User: The target is [Ribosomal protein bS18]-alanine N-acetyltransferase from Parashewanella.

Target sequence: MNTTAQNQFKFVTTKKQHLEQILEIENSAHSYPWSESNLSSCFSRLYHNTGVELNGKLVAFSIIHQVVDESTLMDICVHPNYQGFGFGKQLLIHAIDQAKNRNSAVMMLEVRASNHKALSLYEHLGFTETHRRKEYYQADSKREDAIMMELRFD

Starting nanobody, numbered sequentially: QVQLQESGGGLVQPGGSLRLSCAASGDFLGDFAVGWYRQAPGHQRELVAVKFSDGAELYTESVKGRFTISRDNARKMVYLQMNSLKPEDTAVYYCNARRTVKLGRRLYEYDYWGQGTQVTVSS

Reply: Every structure and binding outcome here is computed rather than measured.

User: What does p.Glu57Met/p.Arg105Val do to the nanobody?

Reply: It gives a predicted loss. The binder's Arg105, in CDR3, lies against the target's Ser31 and Tyr32, hydrogen-bonds with the Ser31 backbone and forms a salt bridge with Asp140. Short, uncharged valine keeps some contact with Ser31 but loses Tyr32 and Asp140. Position 57 in CDR2 only grazes the target before and after, so Val105 is the likelier cause.

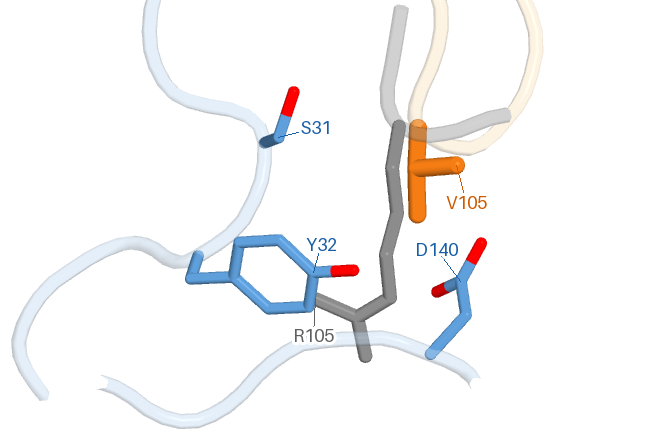
Close-up of p.Arg105Val, old side chain gray and new orange, with target Ser31, Tyr32 and Asp140 in blue. Throughout, dashed lines are the polar contacts of just the one model drawn; some don't hold up in repeat predictions, and the text doesn't count them.

User: And p.Phe52Arg/p.Arg105Lys?

Reply: Predicted affinity is far lower, and the variant cannot be placed reliably. In the parent, still the starting design, CDR2's Phe52 sits against the target's Leu54, Tyr82 and Phe85. Arginine probably suits that hydrophobic patch poorly, while lysine at 105 keeps the charge but lacks arginine's flat hydrogen-bonding head.

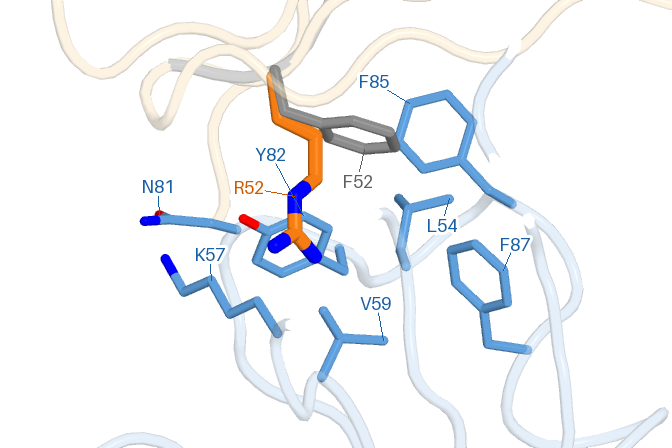
The p.Phe52Arg mutation, overlaid on the parent's pose, near target Leu54, Tyr82 and Phe85.

User: What about p.Phe52Tyr/p.Glu57Lys?

Reply: The result is a predicted loss. Tyr52 keeps the target's Leu54 and Tyr82 but trades Phe85 for Asn81. Phe85 also leaves the binder's Val50 and meets its Leu47 and Leu58, while Lys57 stays peripheral. The added hydroxyl may shift how the patch fits together.

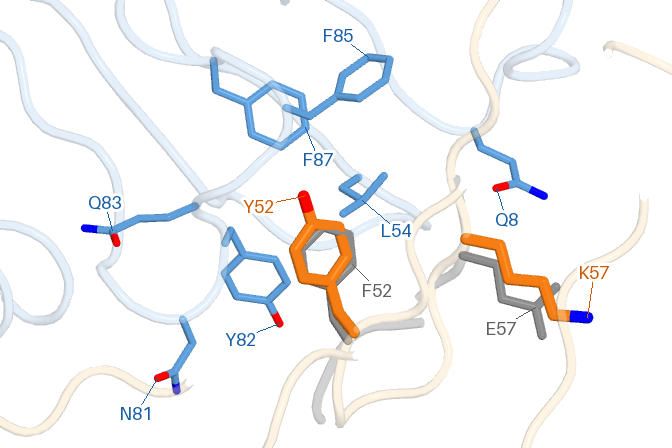
The p.Phe52Tyr/p.Glu57Lys pair with target Leu54, Asn81, Tyr82 and Phe85.

User: How does p.Lys102Trp/p.Arg105Ser fare?

Reply: It brings a large predicted loss, with no dependable binding arrangement. The parent's Lys102, in CDR3, hydrogen-bonds to the backbone of target Asn27 and His30 and rests against Ser28. Tryptophan has no amine to serve those backbone oxygens, and serine at 105 is probably too short to stand in for arginine.

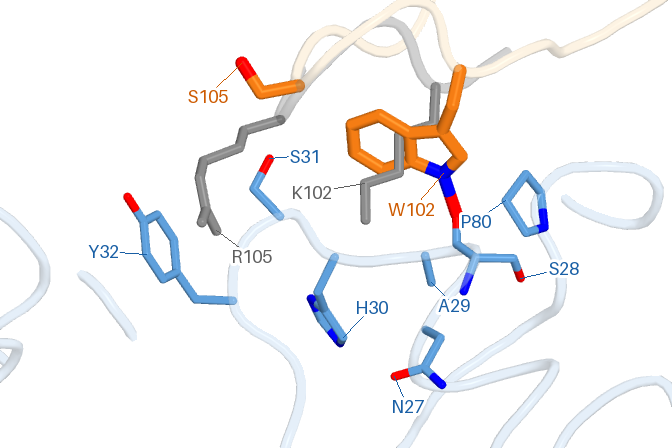
The p.Lys102Trp/p.Arg105Ser pair beside target Asn27 through Tyr32.

User: Next is p.Ala56Ser/p.Arg105Trp.

Reply: Predicted affinity falls sharply, leaving the pose uncertain. Ala56 in CDR2 normally touches the target's Leu54, a nonpolar contact that serine may suit less well. Tryptophan offers bulk at 105 but no charge for Asp140. Either mutation could be responsible.

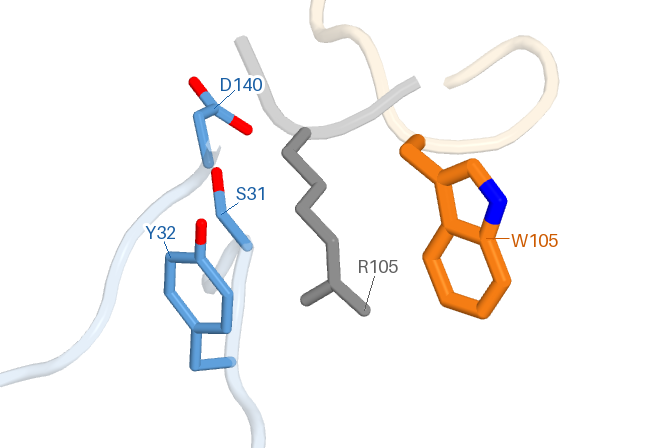
The p.Arg105Trp mutation with target Ser31, Tyr32 and Asp140.

User: What happens with p.Phe52Lys/p.Leu58Ile?

Reply: A large predicted loss follows, and no convincing complex emerges. Lysine puts a charge where Phe52 meets the hydrophobic patch. The binder's Leu58, also in CDR2, rests against target Phe87, and isoleucine's earlier branching may alter that fit, though it is the milder change chemically.

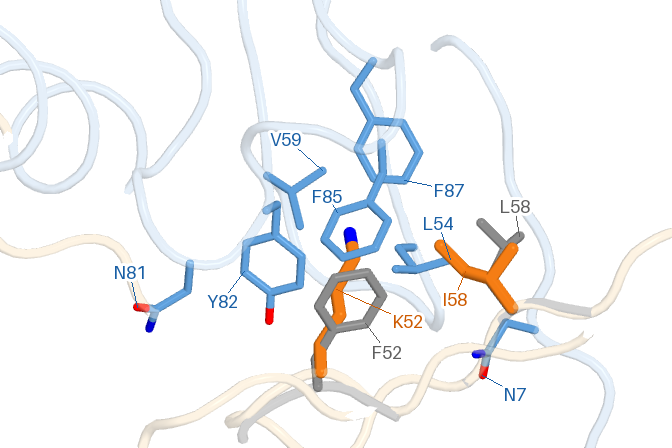
The p.Phe52Lys/p.Leu58Ile pair, superposed on the parent's pose, near target Leu54, Tyr82, Phe85 and Phe87.

User: And p.Phe52His/p.Arg98Pro?

Reply: Predicted affinity is much lower, with no trustworthy placement. The parent's Phe52 and its CDR3 residue Arg98 both contact target Phe85. Histidine is a smaller, more polar ring, and proline removes a long side chain while constraining the backbone, so both may undermine that contact.

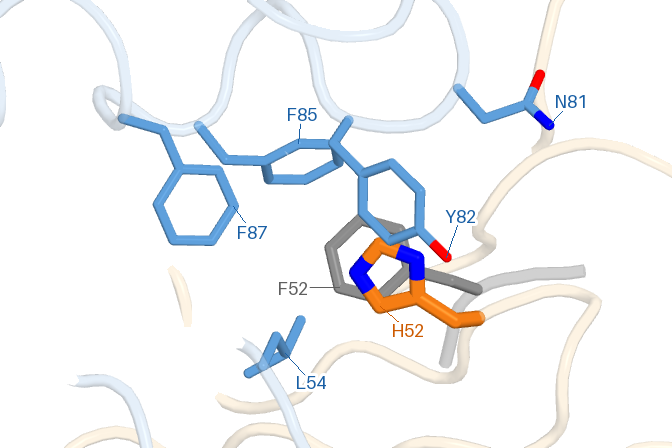
The p.Phe52His mutation, laid onto the parent's pose, near target Leu54, Tyr82 and Phe85.

User: What does p.Phe52Leu/p.Ala56Pro give?

Reply: It gives a large predicted loss and an unresolved pose. Both original residues touch the target's Leu54. Leucine stays hydrophobic but lacks a flat ring to set against Tyr82 and Phe85, and proline may distort CDR2. Their effects cannot be separated.

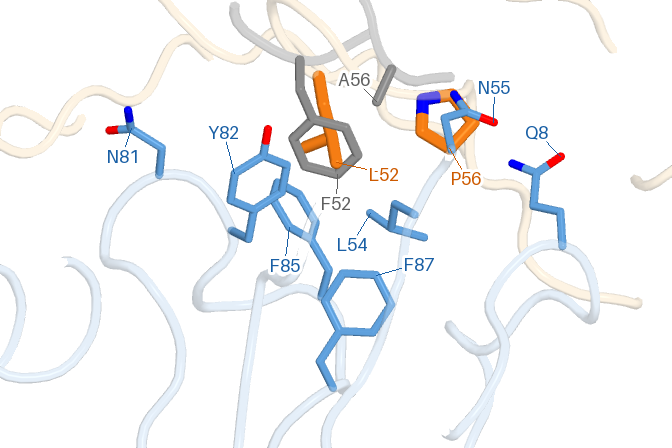
The p.Phe52Leu/p.Ala56Pro pair with target Leu54, Tyr82 and Phe85.

User: How about p.Asp54Ser/p.Tyr59His?

Reply: Predicted affinity is about unchanged, so the parent stays. In CDR2, Ser54 keeps Asp54's hydrogen bond to target Tyr82 but gives up the salt bridge with Lys57. Position 59 only brushes the target either way, and the binder's Leu58 picks up Phe85. The salt bridge appears dispensable, unless other changes offset its loss.

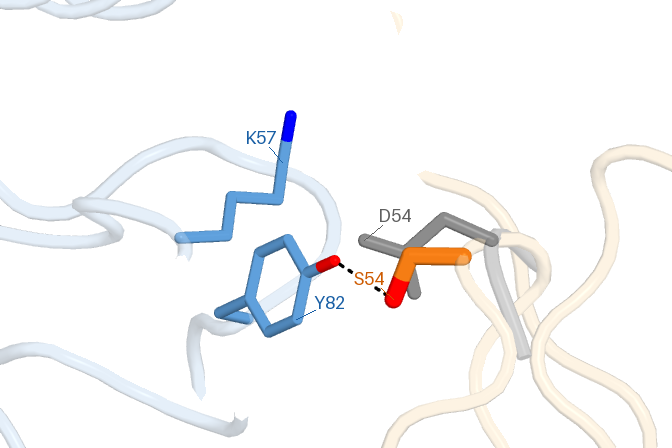
The p.Asp54Ser mutation with target Lys57 and Tyr82.

User: And p.Ser53Asn/p.Arg98Ser?

Reply: The prediction is essentially level with the parent. Position 53 in CDR2 skims target Asn81 as either residue. Ser98 gives up most of arginine's contact with Phe85, which suggests that this contact contributes little.

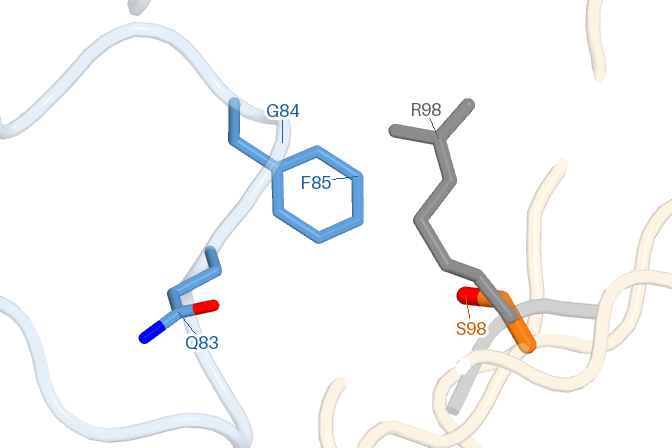
The p.Arg98Ser mutation near target Gln83, Gly84 and Phe85.

User: What about p.Arg98Asn/p.Arg105Met?

Reply: This is a predicted loss, and the new contacts are too uncertain to read. Since position 98 tolerates serine, suspicion falls on Met105, which has length but cannot replace arginine's side-chain hydrogen bonding near target Ser31 or its charge near Asp140.

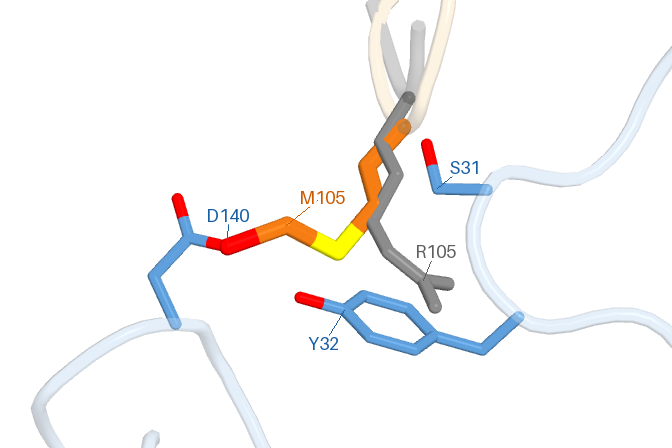
The p.Arg105Met mutation with target Ser31, Tyr32 and Asp140.

User: What comes of p.Arg98Lys/p.Thr100Ile?

Reply: It yields a predicted gain and becomes the parent. Lys98 preserves the contact with target Phe85. In CDR3, Thr100 touches Pro80, whereas Ile100 reaches both Pro80 and Gln83. The larger nonpolar side chain plausibly covers that surface better, although neither mutation is tested alone.

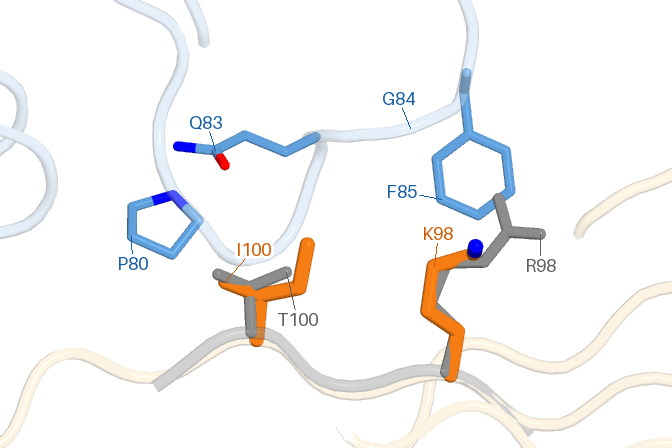
The p.Arg98Lys/p.Thr100Ile pair with target Pro80, Gln83 and Phe85.

User: On that parent, what does p.Phe52Met/p.Leu107Met do?

Reply: Predicted affinity is lower. Met52 keeps target Tyr82 and Phe85 but loses Leu54, and the binder's framework Lys64 loses Gln8. In CDR3, Met107 settles against Ala29 and Pro80, which this parent's leucine only skims. That closer fit apparently fails to make up for the lost contacts.

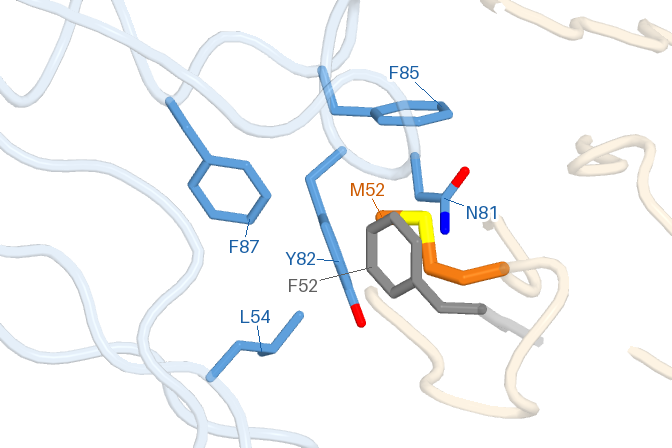
The p.Phe52Met mutation with target Leu54, Tyr82 and Phe85.

User: And p.Phe52Tyr/p.Ser53Tyr?

Reply: The predicted loss is large, with no reliable docking. Tyr52 already features in a weaker variant, and here a bulky ring also replaces the small Ser53 beside target Asn81. The neighbouring tyrosines may crowd this part of the interface.

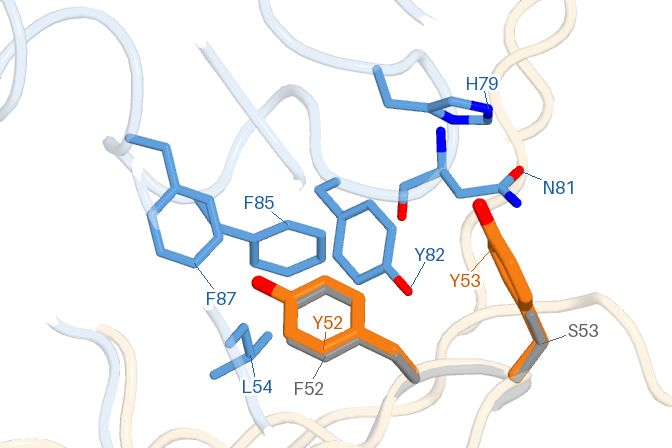
The p.Phe52Tyr/p.Ser53Tyr pair, overlaid on the parent's pose, near target Asn81, Tyr82 and Phe85.

User: How does p.Asp54Arg/p.Gly55Lys turn out?

Reply: Predicted affinity drops steeply, and the binding mode is unclear. The binder's Asp54 pairs with target Lys57 and hydrogen-bonds to Tyr82, while Gly55 grazes Asn7. Serine is tolerated at 54, so the trouble is probably more than a missing salt bridge. The added positive charges may repel Lys57, or CDR2 may need glycine's flexibility.

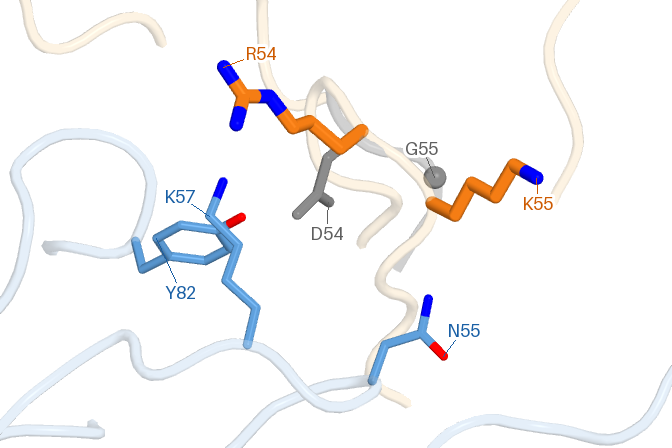
The p.Asp54Arg/p.Gly55Lys pair, superposed on the parent's pose, near target Asn55, Lys57 and Tyr82.

User: What about p.Lys102Thr/p.Arg105Met?

Reply: A large predicted loss results, without a credible pose. Threonine is probably too short for Lys102's hydrogen bonds to the target backbone at Asn27 and His30, and methionine removes Arg105's polar head. The drop exceeds that of the earlier Met105 variant, hinting that Lys102 matters too, though the parent and partner mutation differ.

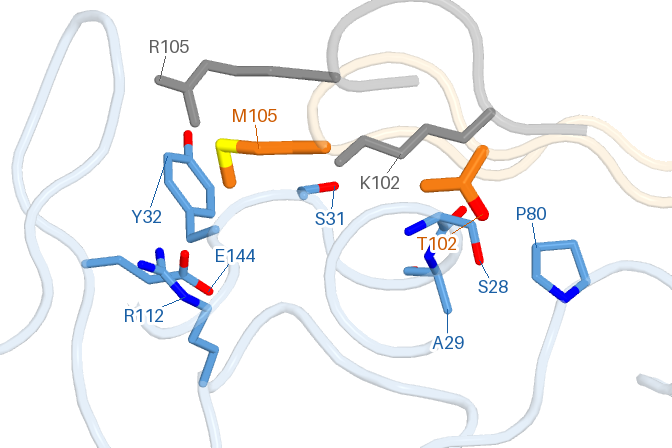
The p.Lys102Thr/p.Arg105Met pair, laid onto the parent's pose, near target Ser28, Ser31 and Tyr32.

User: And p.Gly30Ser/p.Asp31Lys?

Reply: Predicted affinity is higher, and both mutations are kept. Neither CDR1 position touches the target consistently, before or after. Elsewhere, the binder's Leu58 gains contact with target Gln8, and Tyr59 trades its contact with Gln6 for a backbone hydrogen bond to Gln8. The effect may be indirect, as the contacts do not explain how these mutations produce it.

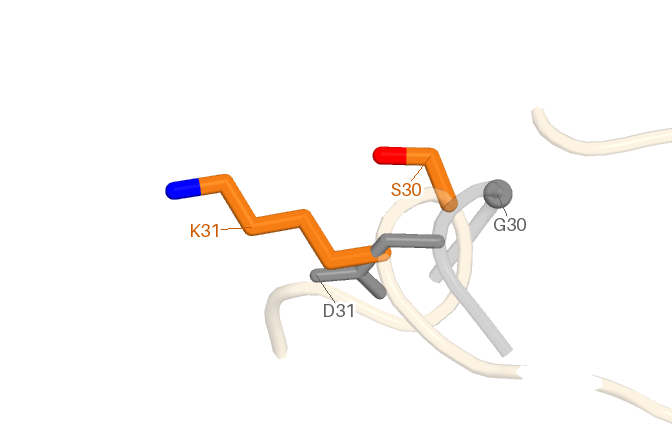
The p.Gly30Ser/p.Asp31Lys pair, with no target residue close enough to be drawn.

User: Which design is best overall?

Reply: The one carrying p.Gly30Ser/p.Asp31Lys/p.Arg98Lys/p.Thr100Ile. Its predicted affinity is far higher than the starting design's, and its interface is modelled with confidence.

Final sequence: QVQLQESGGGLVQPGGSLRLSCAASGDFLSKFAVGWYRQAPGHQRELVAVKFSDGAELYTESVKGRFTISRDNARKMVYLQMNSLKPEDTAVYYCNAKRIVKLGRRLYEYDYWGQGTQVTVSS

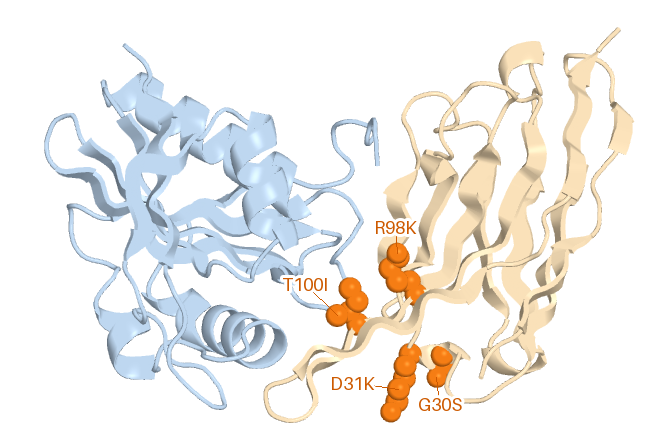
The final complex, target pale blue and binder pale orange, with side chains that differ from the start as orange spheres.

User: What does this target want from a binder?

Reply: The predictions favor nonpolar cover for the target's Leu54, Tyr82, Phe85 and Phe87. The binder supplies it with Phe52, surrounded by Ala33, Val50, Ala56 and Leu58. Every round that replaces Phe52 gives a predicted loss, even with tyrosine, though always alongside another mutation. Nearby, Ile100 covers target Pro80 and Gln83, and the binder's Leu58, Tyr59 and Lys64 engage Gln8.

Along the target's Asn27 to Tyr32, the predictions favor long, positively charged hydrogen-bond donors, namely Lys102 and Arg105. No variant replacing either matches its parent. The final model lacks Arg105's salt bridge to Asp140, so its fit against Ser31 and Tyr32 may matter more. The binder's Leu107 meets Ala29, and its Glu109 pairs with Lys117, a link no round tests.

Binder position 54 appears to suit a small hydrogen-bonding partner for Tyr82, and position 98 accepts arginine, lysine or serine. The predictions argue against replacing Phe52, Lys102 or Arg105 and, less certainly, against bulk at 53, positive charges at 54 and 55, and proline at 56 or 98.